The binder covers a mostly greasy patch of its target, where leucines from two helices, a strand and a loop are bordered by charged and polar residues. The target is a transcriptional repressor from a Chloroflexota bacterium; the sequence may be a single domain of it.

Target sequence: MTAPREIILSVIAQSSDHLSAEEILKRARRADPRLNKSVVYRNLSLLTSLGLISYTNLGNGRSEYELHRHPHHHHLVCRNCHRIFEFAPQTFARLERELNAAYGFAADLDHLAIFGLCAKCRAKKNMGGHHPHKL

The binder is an 85-residue minibinder.

Starting binder sequence: MRPPIDPERYRRDLSILEREIKSSKMSDKDRKEALRILRRVQRAVDRGGDPKRLAIRLIVGMIDYLAKDPDGSEMAEILSRLLRQ

Folding the sequences together gives this model.
Amino acid sequence: MTAPREIILSVIAQSSDHLSAEEILKRARRADPRLNKSVVYRNLSLLTSLGLISYTNLGNGRSEYELHRHPHHHHLVCRNCHRIFEFAPQTFARLERELNAAYGFAADLDHLAIFGLCAKCRAKKNMGGHHPHKL
Amino acid sequence: MRPPIDPERYRRDLSILEREIKSSKMSDKDRKEALRILRRVQRAVDRGGDPKRLAIRLIVGMIDYLAKDPDGSEMAEILSRLLRQ
Repeated sequence: MTAPREIILSVIAQSSDHLSAEEILKRARRADPRLNKSVVYRNLSLLTSLGLISYTNLGNGRSEYELHRHPHHHHLVCRNCHRIFEFAPQTFARLERELNAAYGFAADLDHLAIFGLCAKCRAKKNMGGHHPHKL
Repeated sequence: MRPPIDPERYRRDLSILEREIKSSKMSDKDRKEALRILRRVQRAVDRGGDPKRLAIRLIVGMIDYLAKDPDGSEMAEILSRLLRQ
């Protein structure tokens, strides 16, 4: 008998991509059809609190899980195709100092999601695939 | 496509984890069980097998200790690396 924690962690560890809680539940039920939402969410919360997995709020109620990486692990999120790109830190040390100096704001810049348009979507500007950045 | 496991890096992380478990505040029972599973992971790597299922079992067996120890972040980082390879 395979424990729910083992199944859930296996699902996340076998994926090379971000997974939603719904997708994790769907895949976990392939191994044990009796798993329910509350068990899965409780274990995702536990694994996140232990630093074994991370979740990212992608906006519009979208949150996804992945194996934990070091704390300066940031995401670029395309607003059009929703593809996620990773980038390494150090580019934000000046921003952190500026926010503190200007506003007294102690910014948490460890796990940023930065929204924009990827190169592919920018290349599609001649048709309706382009989304304006300004509001 | 996933890259293959790098056995030398994996074994290095297992050695670090072994030292952390031995020096931990885990109960004798839990420490002994964690080390037993860790040696099975080591043997799977040595035989060119796939250690991932055993590594997941090791992590699951340590979850209760990690939840109790506020300074367990170093072990959690090593454990997450074992999952990623």

On the target, Arg5, Glu6, Leu9, Ser10, Ala13, Leu46 and Leu50 lie in helices, Leu67 in a strand, and Leu52, His68, Arg69 and His70 in loops. In the starting binder, helix 3 set Ile56, Ile59, Val60, Ile63 and Leu66 against the helical part and Leu52. Helix 4 placed Leu83 and Arg84 near the strand, and Arg2, in a loop, hydrogen-bonded to the backbone of Ala13. The structures and the binding effects here are all computed; plausible as they may be, none has been measured.

### Variant 1: Val60, Asp64, Leu79 and Arg84

After Val60 to Phe, Asp64 to Pro, Leu79 to Met and Arg84 to Gln, the binder was predicted to bind far more loosely, so the starting design remained the reference. There, Val60 lay against target Arg5 and Glu6, Asp64 formed a salt bridge with Arg5, and Leu79 grazed Leu52. Arg84 covered Leu67 and Arg69 and hydrogen-bonded to the backbone of His68. The variant had no reliable predicted placement on the target, so its new contacts cannot be read. Proline tends to disrupt helices, and Pro64 within helix 3 may have contributed.

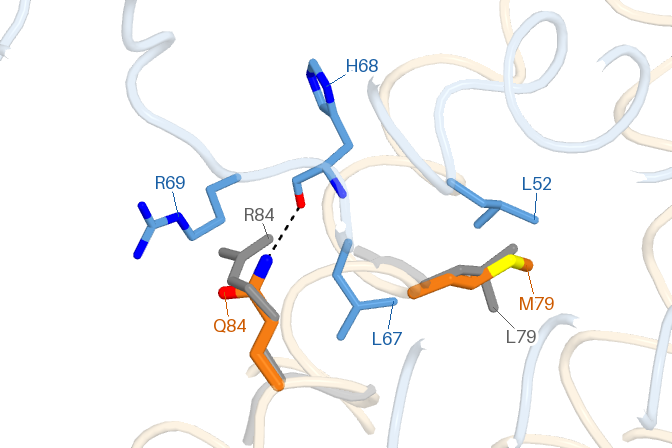
Arg84 to Gln and Leu79 to Met, with the old side chains gray, the new ones orange, and target Leu52, Leu67, His68 and Arg69 blue. The close-ups each come from a single predicted structure, whose polar contacts are dashed; the discussion ignores those that don't recur across predictions.

### Variant 2: Arg2, Ile56, Val60 and Ile63

Against the target, the form with Arg2 to Trp, Ile56 to Phe, Val60 to His and Ile63 to Leu was predicted to perform far worse than the reference, which was kept. Ile56 had rested on target Glu6, Leu9 and Ser10, and Ile63 on Arg5, Leu46 and Leu50. Again the modelled complex was too uncertain to show what replaced these contacts. Crowding by the larger Trp2 and Phe56 is one possible cause, but no single substitution can be blamed.

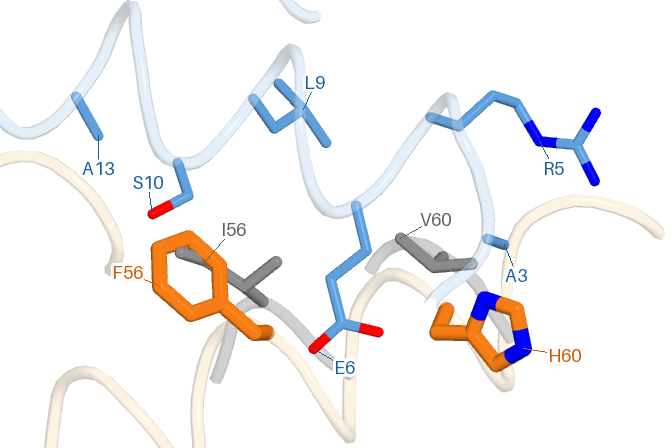
Ile56 to Phe and Val60 to His, with target Ala3, Arg5, Glu6, Leu9, Ser10 and Ala13.

### Variant 3: Arg2, Val60, Leu66 and Ala76

With Arg2 to Met, Val60 to Met, Leu66 to Phe and Ala76 to Glu in place, the binder was predicted to bind the target far worse, and the reference stood. Met2 lost the hydrogen bond to Ala13, while Met60 kept Val60's contacts with target Arg5 and Glu6. Phe66 met Leu50 only lightly, and Glu76 settled against Gly51. Nearby, Ile56 lost Leu9 and Ile63 lost Leu46. The weaker nonpolar contact may explain part of the decline.

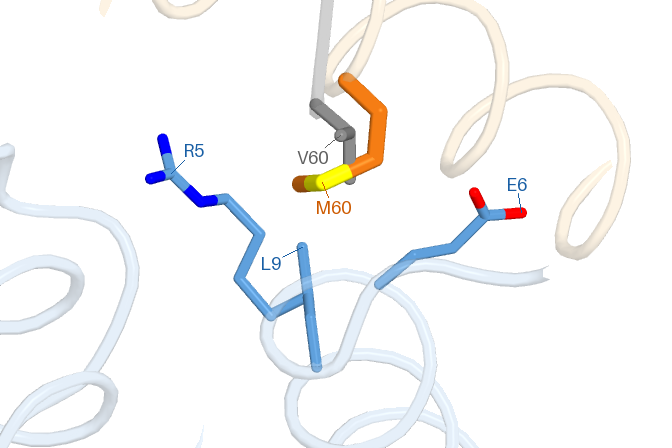
Val60 to Met, with target Arg5, Glu6 and Leu9.

### Variant 4: Arg2 and Arg84

In the event of Arg2 to Tyr and Arg84 to Glu, predicted affinity for the target would probably stay about where it was; the reference was not replaced. Tyr2 made no lasting contact. Glu84 gave up target Leu67 and the backbone of His68, but lay against Arg69 and His70 and hydrogen-bonded to His70, including its backbone. Binder Glu77 and Arg81 also reached His70, and Ser80 reached Leu52. Glutamate's negative charge suits neighboring Arg69, which may have helped offset the losses.

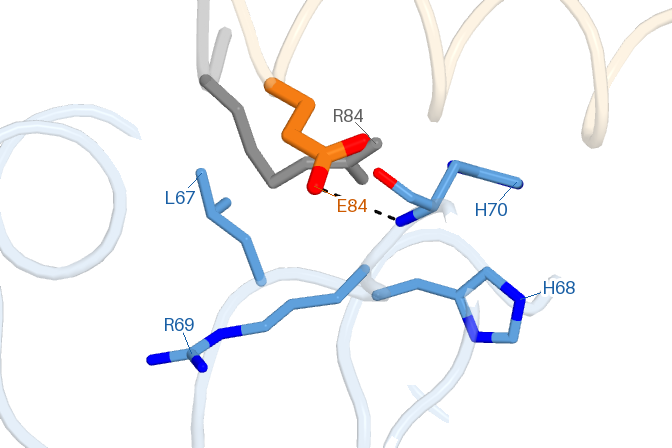
Arg84 to Glu, with target Leu67, His68, Arg69 and His70.

### Variant 5: Lys52 and Ala67

Computationally, the binder carrying Lys52 to Leu and Ala67 to Gln was predicted to bind favorably compared with the reference, and it became the new reference. Lys52 had only skimmed target Ala13, whereas Leu52 of the binder rested firmly on it. Gln67 turned a slight touch on Leu50 into fuller contact with Leu46 and Leu50, although Ile59 lost Leu9. Leucine's nonpolar side chain is a natural partner for Ala13, but the two substitutions were not separated.

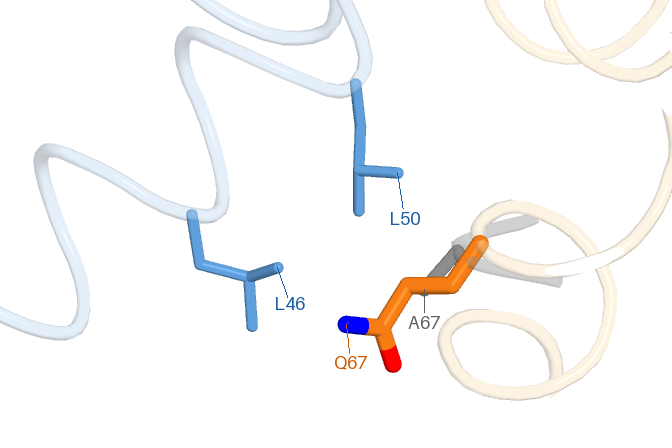
Ala67 to Gln, with target Leu46 and Leu50.

### Variant 6: Arg57 and Ile63

Arg57 to Glu and Ile63 to Val may have rendered the binder less potent, by prediction, than the reference, which was retained. Arg57 had lightly touched target Glu6; Glu57 had no lasting contact. Val63 kept Arg5 but lost Leu50, and Arg84 lost Leu67. Ile59 regained Leu9 and Ser80 gained His68. Glu57 put a negative charge near the negative Glu6, a plausible source of repulsion.

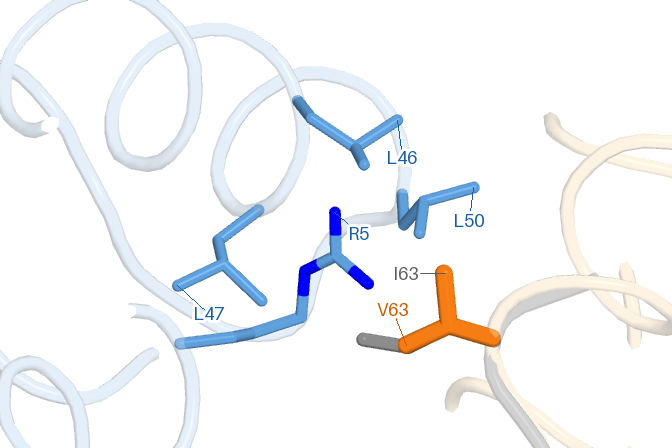
Ile63 to Val, with target Arg5, Leu46, Leu47 and Leu50.

### Variant 7: Ile56, Ile59, Ile63 and Ser80

After Ile56 to Val, Ile59 to Thr, Ile63 to Val and Ser80 to Val, the binder was predicted to bind more tightly, and this variant became the reference. Val56 kept target Glu6 and Leu9 but released Ser10. Thr59 held target Leu52 and added Leu9, Val63 preserved contact with Arg5 and Leu50, and Val80 covered His68 as well as Leu52. Binder Leu66 and Leu79 also closed on target Leu52, and Leu83 on Leu9, while binder Leu52 eased off Ala13 and Gln67 off Leu46. Replacing polar Ser80 with nonpolar valine probably suited target Leu52, though the predicted gain belongs to the set.

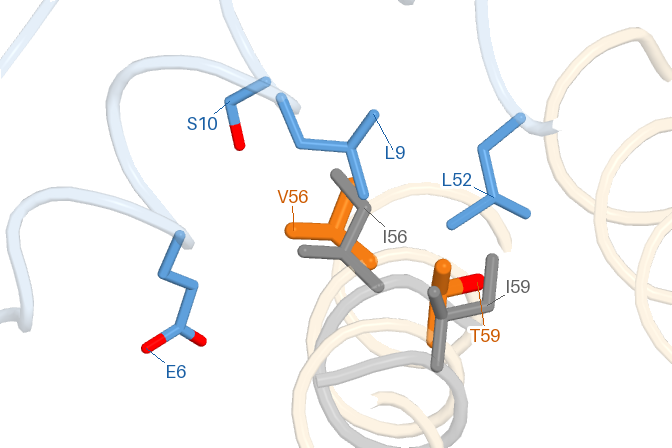
Ile56 to Val and Ile59 to Thr, with target Glu6, Leu9, Ser10 and Leu52.

### Variant 8: Val63, Leu79, Val80 and Leu83

Against the target, the form with Val63 to Leu, Leu79 to Ile, Val80 to Thr and Leu83 to Val was predicted to perform far worse than the reference, which was kept. Leu63 exchanged target Leu50 for Leu47 while keeping Arg5. Ile79 and Thr80 retained the earlier contacts, but Val83 kept Leu67 and lost Leu9. Binder Leu52 regained Ala13 and Gln67 regained Leu46. Valine is shorter than leucine, which may explain the lost reach to Leu9.

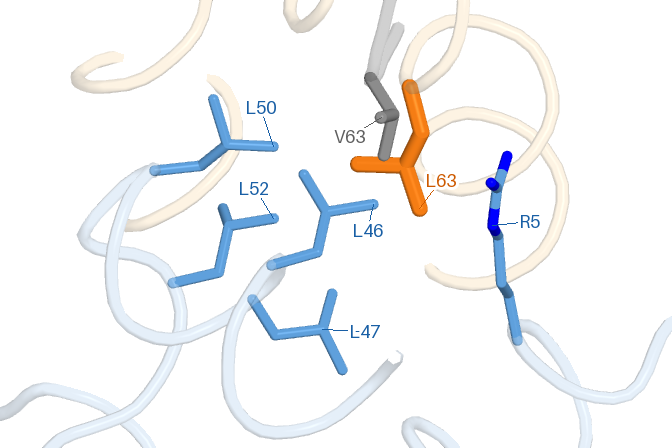
Val63 to Leu, with target Arg5, Leu46, Leu47, Leu50 and Leu52.

### Variant 9: Arg2 and Thr59

With Arg2 to Ser and Thr59 to Met in place, the binder was predicted to bind the target worse, and the reference was unchanged. Ser2 lost the hydrogen bond to the backbone of Ala13. Met59 still met target Leu9 and Leu52, but Val63 lost Leu50, Leu79 lost Leu52, and Leu83 lost Leu9. Arg57 and Gln67 gained contact with Glu6 and Leu46. Perhaps the larger Met59 disturbed its nonpolar neighbors.

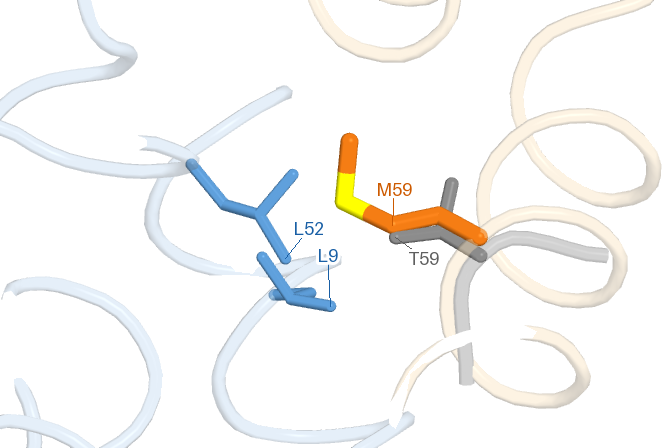
Thr59 to Met, with target Leu9 and Leu52.

### Variant 10: Leu66 and Leu83

In the event of Leu66 to Met and Leu83 to Met, predicted affinity would probably stay about level, so the reference remained. Met66 kept target Leu50 and Leu52. Met83 kept Leu9 and Leu67 and added Ala13, while Gln67 gained Leu46. Methionine is nonpolar and similar in size to leucine, which fits the small effect.

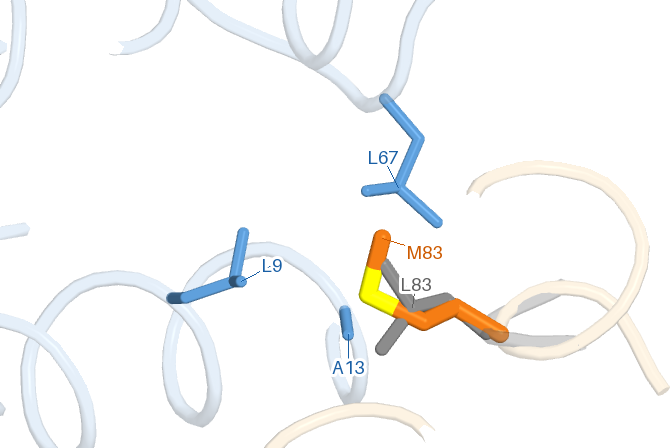
Leu83 to Met, with target Leu9, Ala13 and Leu67.

### Variant 11: Glu8 and Leu66

Computationally, the binder carrying Glu8 to Pro and Leu66 to Met was predicted to bind about comparably to the reference, which was carried forward. Residue 8, in helix 1, had no lasting target contact before or after. Met66 again held target Leu50 and Leu52, and Gln67 gained Leu46. The preserved nonpolar contact at residue 66 is consistent with this result.

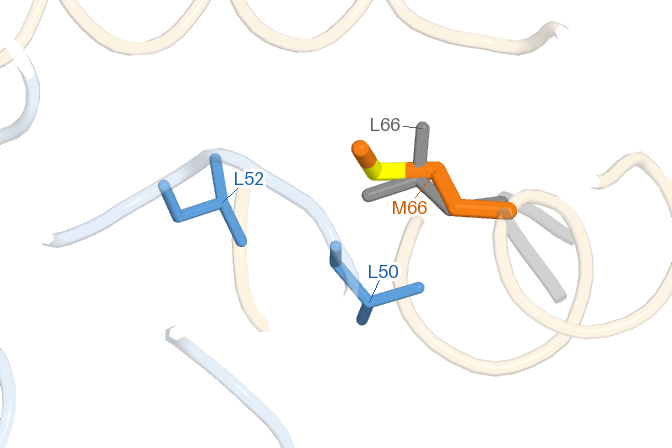
Leu66 to Met, with target Leu50 and Leu52.

### Variant 12: Leu52, Arg57, Val60 and Gln67

Leu52 to Trp, Arg57 to Phe, Val60 to Ala and Gln67 to Met may have rendered the binder less potent, by prediction, than the reference, which stayed in place. Trp52 spread over target Ser10, Ala13 and Gln14, and Met67 pressed more fully on Leu46 and Leu50. Phe57 still grazed Glu6, Ala60 kept Arg5 and Glu6, and Asp64 gained a salt bridge with Arg5. Yet Val56 and Leu83 both lost Leu9. That lost nonpolar contact may have outweighed the gains.

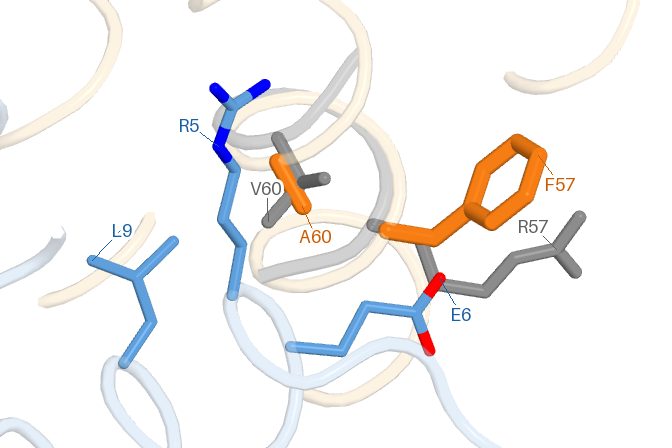
Val60 to Ala and Arg57 to Phe, with target Arg5, Glu6 and Leu9.

### Variant 13: Val56, Arg57, Val60 and Val63

After Val56 to His, Arg57 to Lys, Val60 to Tyr and Val63 to Tyr, the binder was predicted to bind far more loosely, and the reference was kept. The three valines had covered target Arg5, Glu6, Leu9 and Leu50. No dependable arrangement emerged for the variant, leaving its contacts unknown. Tyrosines at 60 and 63 are much bulkier than valines and may have been hard to fit.

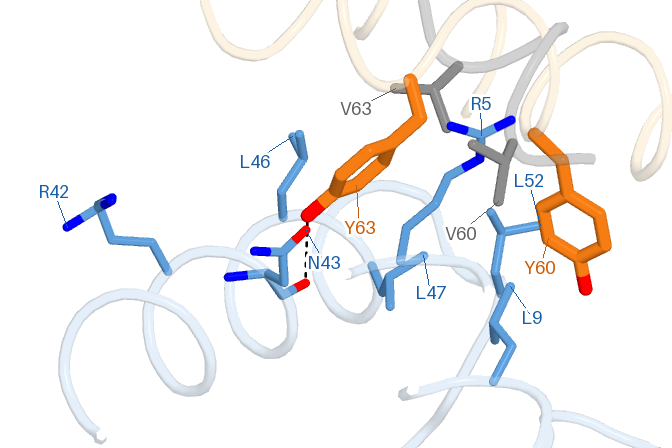
Val63 to Tyr and Val60 to Tyr, with target Arg5, Leu9, Arg42, Asn43, Leu46, Leu47 and Leu52.

### Variant 14: Arg57, Leu66, Gln67 and Val80

Against the target, the form with Arg57 to Leu, Leu66 to Phe, Gln67 to Ser and Val80 to Leu was predicted to perform worse than the reference, which was retained. Leu57 pressed on target Glu6, Phe66 kept Leu50 and Leu52, and Ser67 lost its touch on Leu46. Leu80 added Leu67 to its contacts with Leu52 and His68, but Leu79 lost Leu52 and Arg84 moved off Arg69. The larger Leu80 may have displaced these neighbors.

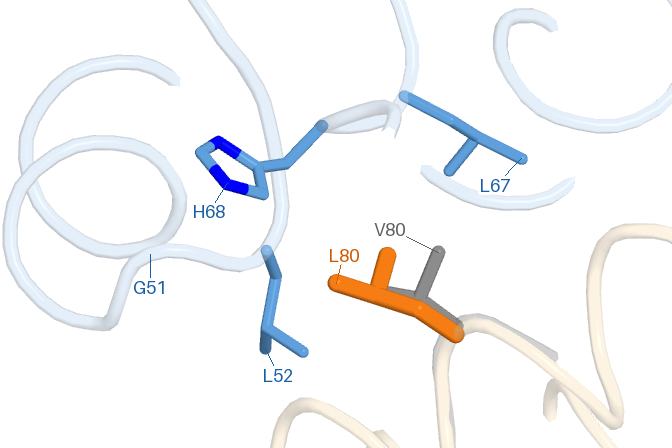
Val80 to Leu, with target Gly51, Leu52, Leu67 and His68.

### Variant 15: Met1, Ile37, Gln67 and Ala76

With Met1 to Pro, Ile37 to Gln, Gln67 to Ala and Ala76 to Pro in place, the binder was predicted to bind the target about the same, and the reference did not change. Residues 1 and 37 had no lasting contact in either form. Ala67 still brushed target Leu46 and Leu50, as Pro76 did Leu50, Gly51 and Leu52. Asp64 gained a salt bridge with Arg5, while Leu66 lost Leu52. The small effect fits positions that touched the target lightly or not at all.

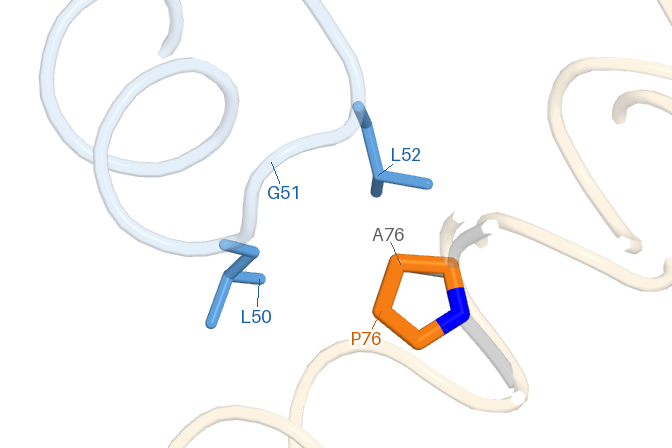
Ala76 to Pro, with target Leu50, Gly51 and Leu52.

### Variant 16: Arg57, Leu79, Leu83 and Arg84

In the event of Arg57 to Lys, Leu79 to Ala, Leu83 to Ile and Arg84 to His, predicted affinity would probably decrease; the reference was kept. Lys57 lay against target Glu6, and Ile83 held Leu9 and Leu67 while adding Ala13. His84 kept Leu67 and Arg69 but lost the hydrogen bond to the backbone of His68. Ala79 lost Leu52, as did Leu66, despite gains by Asp64 at Arg5 and Gln67 at Leu46. Alanine's small side chain probably left Leu52 less well covered.

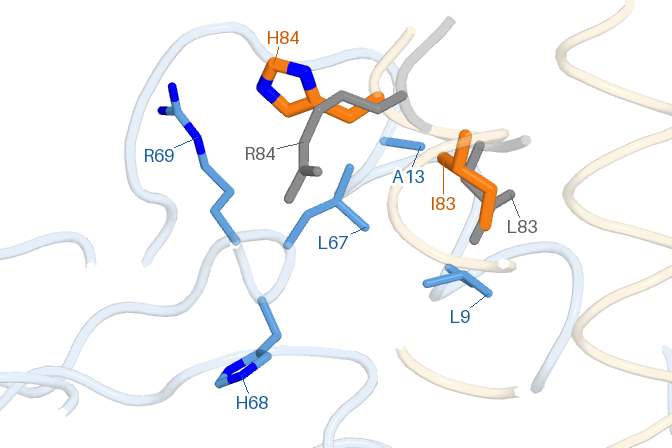
Leu83 to Ile and Arg84 to His, with target Leu9, Ala13, Leu67, His68 and Arg69.

### Variant 17: Gln67 and Ala76

Computationally, the binder carrying Gln67 to Ile and Ala76 to Gln was predicted to bind about comparably to the reference, which remained in use. Ile67 made firmer contact with target Leu46 and Leu50, as a nonpolar side chain might. Gln76 only skimmed Leu50, Gly51 and Leu52, as Ala76 had. The contacts do not explain why the firmer packing brought no clear gain.

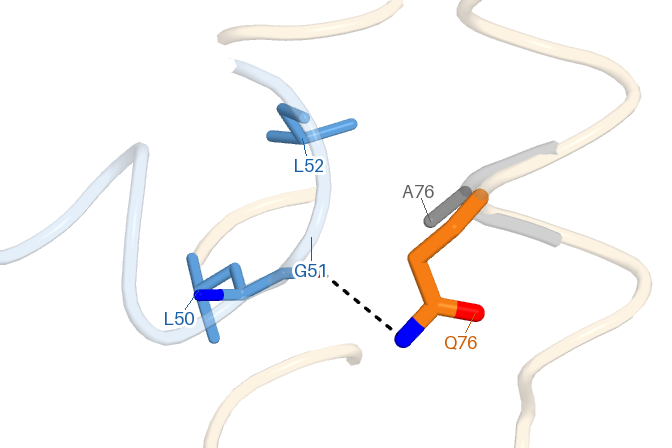
Ala76 to Gln, with target Leu50, Gly51 and Leu52.

### Variant 18: Arg53 and Lys68

Arg53 to Pro and Lys68 to Arg may have rendered the binder about as potent, by prediction, as the reference, which was left unchanged. Neither position had lasting contact with the target before or after, in keeping with the small effect. Elsewhere, binder Leu52 gained Ala13 and Gln67 gained Leu46, while Leu66 and Leu79 lost target Leu52.

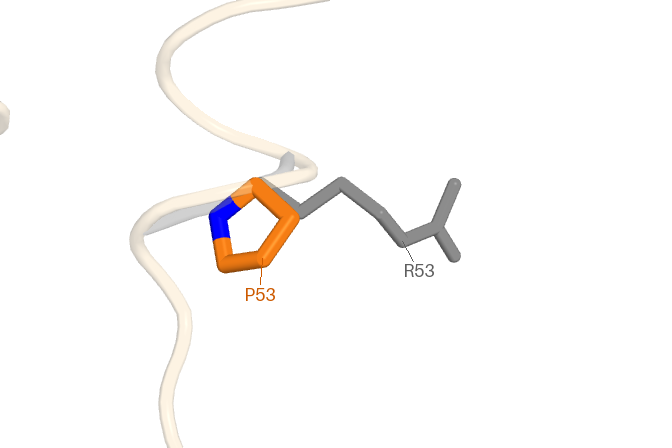
Arg53 to Pro, with no target residue close enough to be drawn.

### What this surface asks of a binder

The overall best was the variant with Val56, Thr59, Val63 and Val80, built on the earlier Leu52 and Gln67. It was predicted to bind far better than the starting design.

Final binder sequence: MRPPIDPERYRRDLSILEREIKSSKMSDKDRKEALRILRRVQRAVDRGGDPLRLAVRLTVGMVDYLQKDPDGSEMAEILVRLLRQ

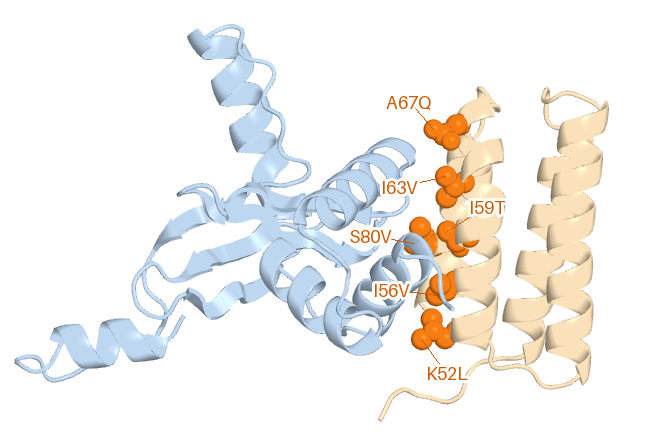
The whole final complex, with the target pale blue, the binder pale orange, and the side chains that differ from the start shown as orange spheres.

The predictions favor a compact, nonpolar face on helix 3. Val56, Val60 and Val63 fit beside target Arg5, Glu6, Leu9 and Leu50, with Thr59 bridging Leu9 and Leu52. Sets that put aromatic residues or histidine at 56, 60 or 63 fared far worse, though their members were never tested alone. Residue 66 needs a nonpolar side chain for Leu50 and Leu52; leucine and methionine both served.

On helix 4, Leu79 and Val80 cover target Leu52, while Leu83 spans Leu9 and Leu67. Methionine was tolerated at 83; sets with Ala79 or Val83 lost ground. Arg84 combines nonpolar contact with a hydrogen bond to the backbone of His68, despite sitting near the like-charged Arg69. Glutamate there held level in the starting design.

At the edge, Leu52 of the binder suits Ala13, and residue 67 is forgiving: alanine and isoleucine matched glutamine within their sets. The hydrogen bond from Arg2 looks useful but not indispensable. A negative charge at 57, facing Glu6, is best avoided. More contact alone is a poor guide: Trp52 touched more of the target, yet its set was predicted to bind worse.